The target is a Velvet domain-containing protein from Hypocreales.

Target sequence: MPTKVSYMSTARTHHHHTQERHHAPRIMPDITIGVQPPKRTRAGACLYPPVVAKQSVRESDPDVDYFATAVLLDRQGSVVDGFLEGTKAASRFEVAQSKTAPASFVFPFTDLSISQLGTYTIRVDVYQVSPGDSAGAALVEQLATRVVSVFDADIPSETPSDEERSLMRRARDAGLPMPSSP

Starting minibinder: MTEWEKRFEKLIKKMKSNGISKDQIEAFEQQLEQAVSRGKSDKKIFRILKAFEKIIKEYLEER

Predicted starting complex, target first:
Amino acid sequence: MPTKVSYMSTARTHHHHTQERHHAPRIMPDITIGVQPPKRTRAGACLYPPVVAKQSVRESDPDVDYFATAVLLDRQGSVVDGFLEGTKAASRFEVAQSKTAPASFVFPFTDLSISQLGTYTIRVDVYQVSPGDSAGAALVEQLATRVVSVFDADIPSETPSDEERSLMRRARDAGLPMPSSP
Amino acid sequence: MTEWEKRFEKLIKKMKSNGISKDQIEAFEQQLEQAVSRGKSDKKIFRILKAFEKIIKEYLEER
């Protein structure tokens, strides 16, 4: 006897309308991981490629600041303490447009390393700091990198993608200390 | 010691006593240090510090 797939929904629906010609909410910028860390690294080695978050905001209030932080997560998504080394805070920097990409902002983490064997992700938290207490501070994005596996062995360097290399080059041209290779 | 330095020291003690991870505390220390080293005004430094306090308050309320 075929069993009916349960599309009999008891879900309540709140009909909030439609007529939201609205004071449109401020368009939140798209923030992504623009440069991923390596899939494999040696314990204690500086991560290459570096972790770089990217924000594609066109318009900004000069009184609004942003910064990002990095923390290490295990595979269950729990914060792992004491194994992420380096500079775990990044200010926002502008990078100029190129022929293949519009102008954007970056949050660079260029000197991170992981001191303990295992498998992790790096979570980047991006904060907006606005004038005034009521709009003052907000977590506007949480991003996780791809998985990083940490070994006690020499690991061949990874090559960034063309898109990642373009972003790193533009950041370097803006004066950021982007590594060229491990 | 300036007023914002005293306030930040108090925040660090609060974070430690509430079990916030050493790496997360270090990240906030590093952000504040970067702002100071770039010559941000005291007004901007206080704004960042107030942002940290709000972030930590919300984090602790989730626990």
């Amino acid at each position: 006897m075929p069993t009916k797939v349960s599309y009999m929904s008891t879900a309540r629906t709140h009909h909030h309308h439609t007529q939201e010609r609205h004071h449109a909410p401020r368009i939140m910028p798209d923030i992504t991981i623009g440069v991923q860390p390596p899939k494999r690294t040696r314990a204690g080695a500086c991560l290459y490629p570096p972790v770089v978050a990217k924000q594609s905001v066109r318009e900004s209030d000069p009184d609004v600041d942003y910064f990002a932080t990095a923390v290490l997560l295990d595979r269950q998504g729990s914060v792992v303490d004491g194994f992420l080394e380096g500079t775990k805070a990044a200010s926002r920097f502008e990078v100029a447009q190129s022929k293949t990409a519009p102008a954007s902002f970056v949050f660079p983490f260029t000197d991170l390393s992981i001191s303990q064997l295992g498998t992790y992700t790096i979570r980047v938290d991006v904060y907006q700091v606005s004038p005034g207490d009521s709009a003052g501070a907000a977590l506007v994005e949480q991003l996780a990198t791809r998985v990083v596996s940490v070994f006690d062995a020499d690991i061949p360097s990874e090559t960034p993608s063309d898109e990642e290399r373009s972003l790193m080059r533009r950041a370097r041209d803006a004066g950021l200390p982007m590594p060229s290779s491990p | 010691m300036t007023e914002w330095e005293k306030r930040f020291e108090k925040l660090i003690k609060k974070m430690k006593s509430n079990g916030i991870s050493k790496d997360q505390i270090e990240a906030f220390e590093q952000q504040l240090e970067q702002a100071v080293s770039r010559g941000k005004s005291d007004k901007k430094i206080f704004r960042i510090l107030k942002a940290f306090e709000k972030i930590i308050k919300e984090y602790l309320e989730e626990r």

Nothing here comes from a binding experiment: every structure and every outcome is a computed prediction.

Problem: Is the double swap R38Y/R47Q a predicted upgrade over the starting binder?

Solution: No, it's a sideways move. The binder's R38, in helix 2, hydrogen-bonds to target S91, and its R47, in helix 3, forms a salt bridge with target D65. The new tyrosine only grazes target S91 and F93, and the glutamine only grazes V129, P131 and G132. Neither arginine seems essential here, and the starting design remains the incumbent.

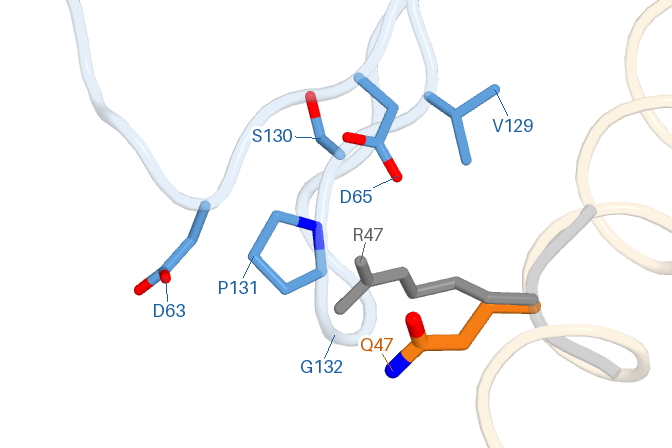
R47Q near target D65, V129 and P131, with the old side chain gray, the new one orange and target residues blue. The close-ups each come from a single predicted structure, whose polar contacts are dashed; the text counts only contacts that most of the models share.

Problem: What happens to predicted affinity when Q24L is introduced into the binder?

Solution: It rises. In helix 2, the glutamine rests against target V71, while the leucine settles against T69. A nonpolar side chain plausibly suits the threonine's methyl group. Elsewhere, binder S21 gains a hydrogen bond to target D81, and binder F28 loses touch with target F67. Q24L is carried forward.

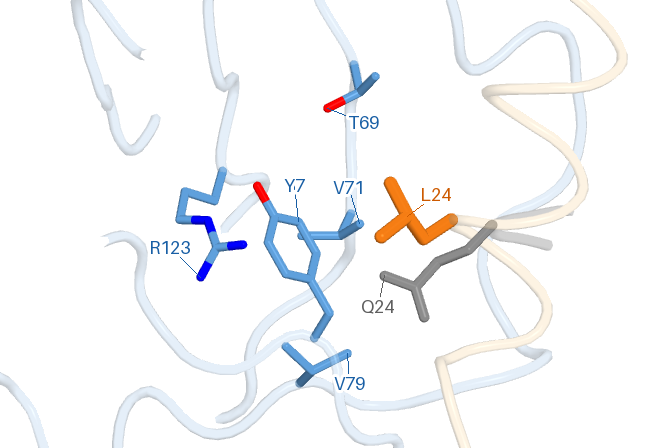
Q24L with target T69, V71 and V79.

Problem: Can you say whether A51V raises predicted binding?

Solution: It does. The helix 3 alanine touches target V129 and A137; valine keeps V129 and reaches F67 in place of A137. Its extra methyl groups probably fill this hydrophobic patch better, although the whole binder shifts too, so the gain may not be purely local. A51V joins the incumbent.

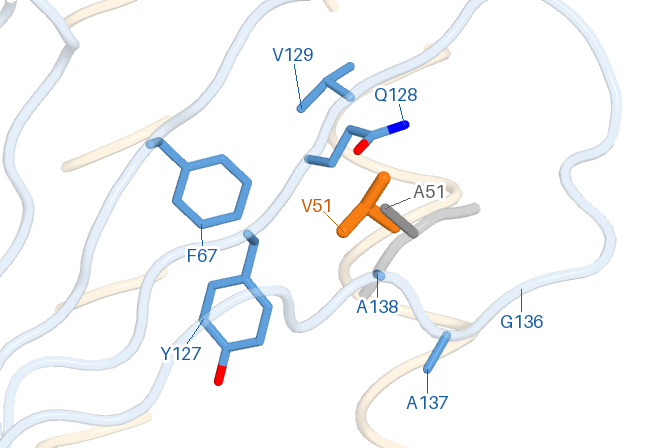
A51V with target F67, V129 and A137.

Problem: Does I48M make for a better or a worse binder in the model?

Solution: A far worse one, by prediction. The isoleucine in helix 3 leans on target V129, whereas methionine finds no lasting contact. Both are hydrophobic, so shape is the likely issue: a branched, fairly rigid side chain may sit where a flexible one wanders. The incumbent keeps I48.

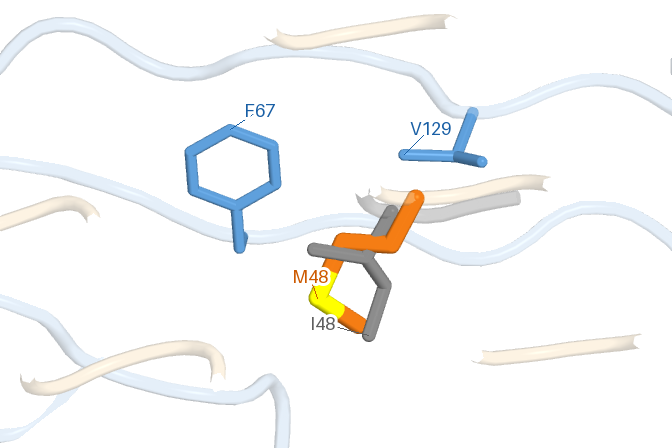
I48M with target F67 and V129.

Problem: Is A27L/R38M an upgrade over the incumbent for predicted binding?

Solution: No, it's a steep downgrade. In helix 2, A27 nestles against target T69 and K88, while R38 hydrogen-bonds to target S91 and lies against F93. This candidate cannot be placed reliably on the target, so its contacts are unknown. Leucine may be too bulky, and methionine lacks arginine's hydrogen-bond donors, but the two effects cannot be separated here. Both swaps are dropped.

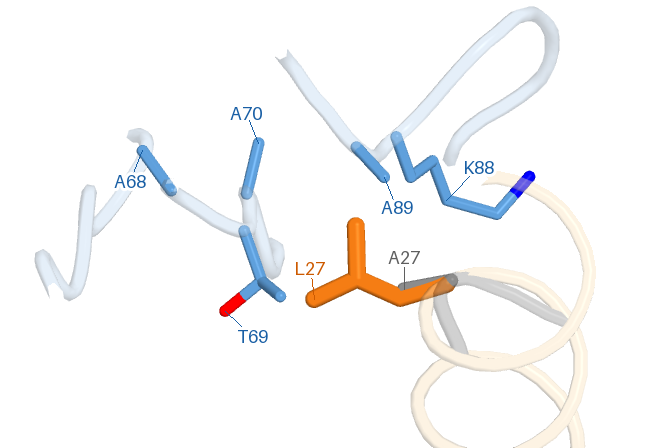
A27L laid onto the earlier design's pose, near target T69, K88 and A89.

Problem: How does computed affinity respond to Q34H?

Solution: It falls sharply. The helix 2 glutamine hydrogen-bonds to the target backbone at A89 and S91, and to the S91 side chain. Histidine keeps only the side-chain bond. A flexible amide, which both donates and accepts, probably matches this exposed strand in a way the ring cannot. Q34 stays.

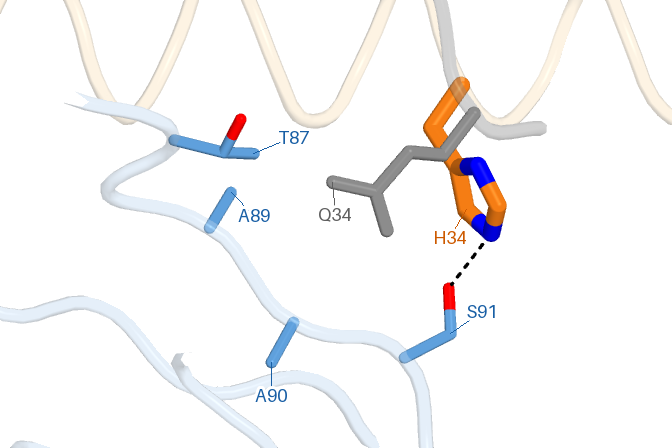
Q34H with target A89, A90 and S91.

Problem: Does K54T raise modelled binding?

Solution: It doesn't; it lowers it greatly. From helix 3, the lysine reaches a target loop, hydrogen-bonding to the backbone of S134 and G136 and resting on A137. Threonine merely brushes A135 and G136 in that loop, and is presumably too short to reach the same carbonyls. The candidate is set aside.

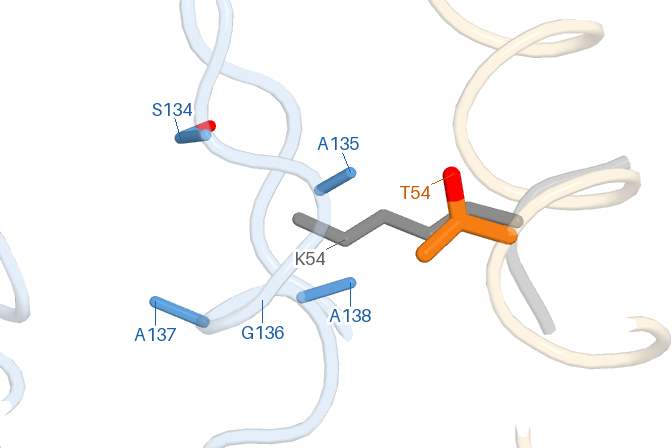
K54T with target S134, A135, G136 and A137.

Problem: Would you expect A27Q to turn this into a better or a worse binder?

Solution: A much worse one is predicted. The helix 2 alanine fits against target T69 and K88, but with glutamine no trustworthy bound arrangement emerges. This time position 27 changes alone, which suggests there is too little room for a long side chain. The incumbent stands.

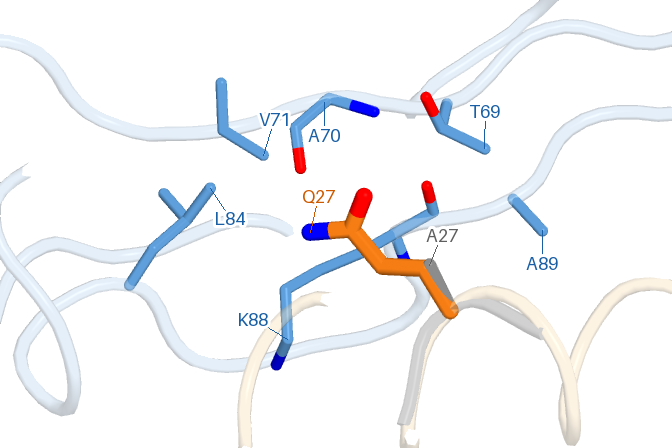
A27Q laid onto the earlier design's pose, near target T69, L84 and K88.

Problem: Is K54S a predicted upgrade over the incumbent?

Solution: No, it's a large downgrade. Serine gives up the lysine's bonds to the target backbone at S134 and G136 and only skims A137. Binder R38 also loses its hold on target S91. As with threonine, a short hydroxyl side chain appears to be no substitute for a long, charged one. K54 is retained.

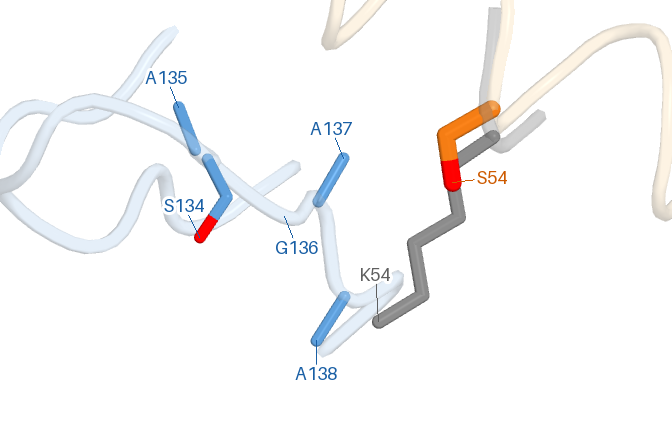
K54S with target S134, G136 and A137.

Problem: What happens to predicted affinity with A27G?

Solution: It drops steeply. Without the alanine's methyl group, position 27 loses target T69 and makes only glancing contact with K88 and A89. The binder shifts, its Q30 loses a bond to the backbone of target K88, and its E26 ends up near the similarly charged target E85. Glycine may both leave a gap and loosen helix 2, so alanine looks closely matched to this space. It stays.

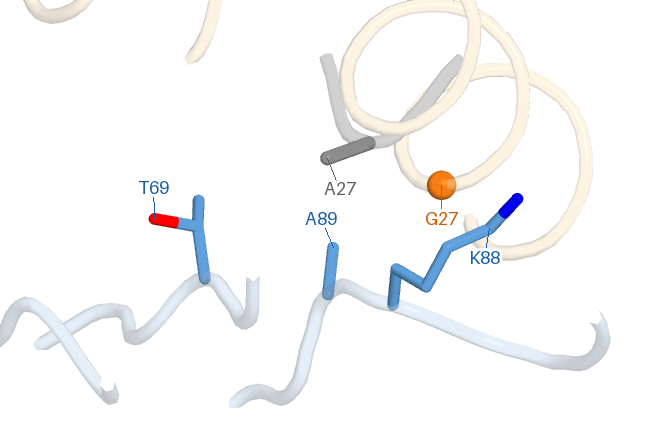
A27G with target T69, K88 and A89.

Problem: Can you tell whether Q34E/V51L raises computed binding?

Solution: It doesn't; it lowers it a great deal. The incumbent's Q34 bonds to target A89 and S91, and its V51 sits against target F67 and V129, but the candidate has no dependable placement. Glutamate lacks the amide's ability to donate hydrogen bonds, and leucine may crowd the hydrophobic patch. Either or both could be responsible, and neither is kept.

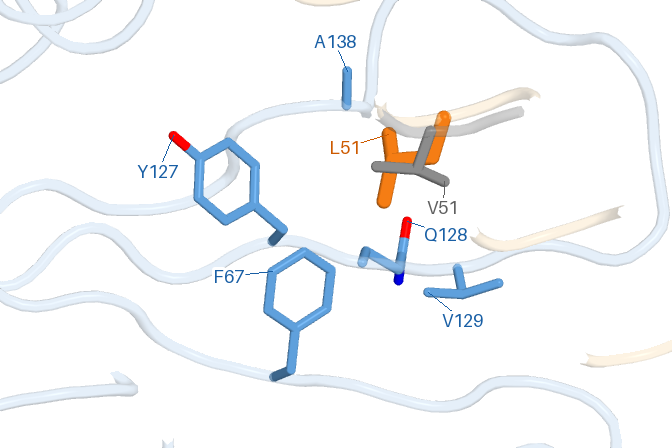
V51L with target F67, Y127 and V129.

Problem: Could you assess whether Q31M gives a better or a worse predicted binder?

Solution: Neither; it stays comparable. The helix 2 glutamine lies against target F67. Methionine preserves that contact and extends to target A89 and S91. The position seems to accept a polar or nonpolar chain of about this length, and the added contacts bring no clear benefit. The incumbent keeps Q31.

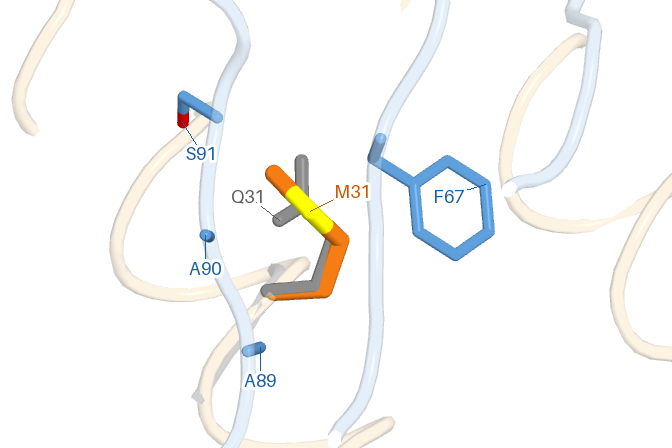
Q31M with target F67, A89 and S91.

Problem: Is Q30L an upgrade for modelled binding?

Solution: No, it's a major downgrade. From helix 2, Q30 hydrogen-bonds to the target backbone at G86 and K88 and rests against T87. With leucine, the model cannot settle on how the binder sits. A hydrocarbon side chain cannot make those bonds, which likely leaves the target loop's polar groups without a partner. Q30 remains.

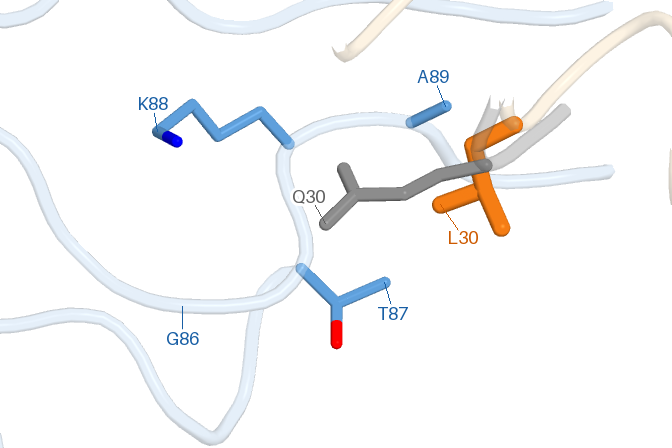
Q30L with target G86, T87 and K88.

Problem: What does R38T/I48V do to predicted affinity?

Solution: It falls a long way. Threonine in helix 2 loses the arginine's contacts with target S91 and F93, and valine in helix 3 scarcely reaches target V129, where isoleucine sits. Binder Q34 also loses its bond to the backbone of target S91, and binder K40 its salt bridge to target D65. Shortening both side chains may loosen this end of the interface, though neither swap can be singled out. Both are discarded.

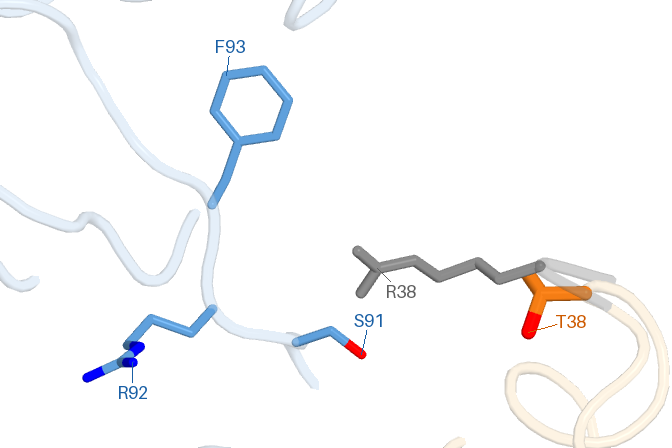
R38T with target S91, R92 and F93.

Problem: Does I55V/I56L raise predicted binding?

Solution: It does. Both swaps lie in helix 3. I55 touches target Y7 and Y127, and valine keeps only Y127; position 56 has no stable target contact before or after. Meanwhile, binder L24 and F28 pick up contact with target T69, and binder S21 regains its hydrogen bond to target D81. The helices may pack together a little differently, but the contacts at the swapped positions don't explain the gain. The pair enters the incumbent together.

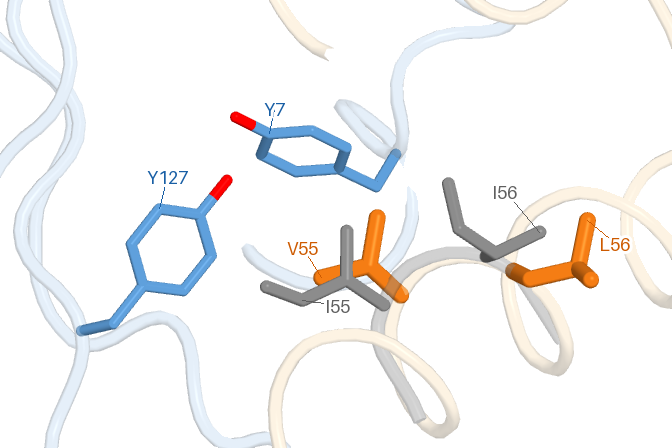
I55V/I56L with target Y7 and Y127.

Problem: Is the binder expected to be better or worse with K22N?

Solution: Neither; the prediction is comparable. Position 22, at the start of helix 2, hydrogen-bonds to target D81 through its own backbone, and asparagine does so just as lysine does. That may be why the side chain matters little. Binder Y59 gains contact with target Y7 to no evident effect, and K22 stays.

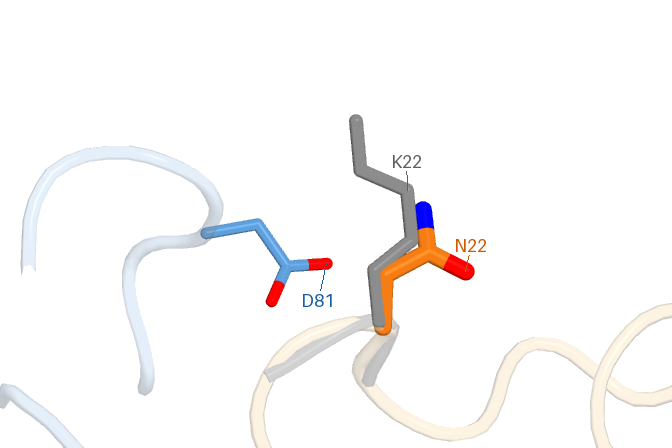
K22N with target D81.

Problem: Is S21P an upgrade over the incumbent for predicted binding?

Solution: No, it's a sideways move. In the loop before helix 2, serine hydrogen-bonds to target D81, while proline rests against both V79 and D81. The new packing may roughly offset the lost bond. The incumbent is unchanged.

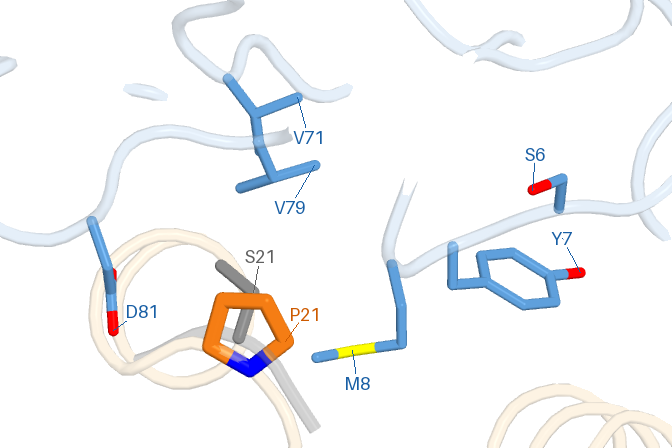
S21P with target V79 and D81.

The best design overall carries Q24L/A51V/I55V/I56L. It is predicted to bind far better than the starting minibinder, and its interface is modelled with confidence.

Final sequence: MTEWEKRFEKLIKKMKSNGISKDLIEAFEQQLEQAVSRGKSDKKIFRILKVFEKVLKEYLEER

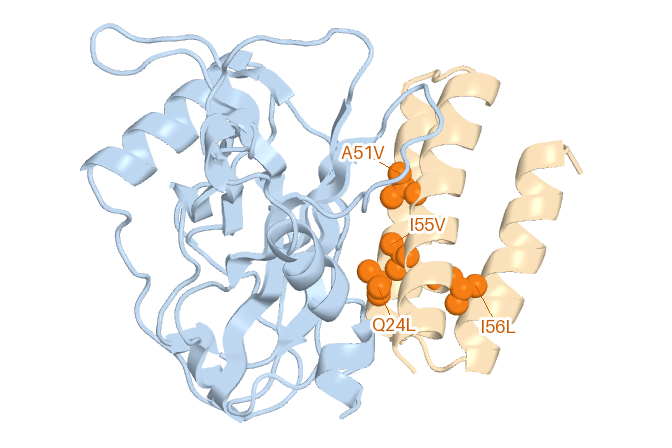
The whole final complex, with the target pale blue, the binder pale orange and the side chains that differ from the start as orange spheres.

Against this target, the predictions favor long polar side chains that reach exposed backbone. Binder Q30 serves target G86 and K88, binder Q34 serves target A89 and S91, and binder K54 serves target S134 and G136. Every candidate that replaces one of them fares far worse. The start of helix 2 also holds target D81 through backbone bonds, and binder E26 pairs with target K88, though no swap tests that salt bridge.

The predictions also favor closely sized nonpolar side chains over the target's strands: leucine at binder position 24 and alanine at 27 against target T69, isoleucine at 48 against target V129, and valine at 51 against target F67, Y127 and V129. Binder V55 and L56 are favored as a pair. Binder positions 21, 22 and 31 tolerate the swaps tried, as do 38 and 47 in R38Y/R47Q, although the other paired swaps involving 38 do poorly.

What the predictions disfavor in the binder is growing or shrinking A27, trading I48 for methionine, shortening K54 to serine or threonine, and giving up the amide at Q30 or Q34.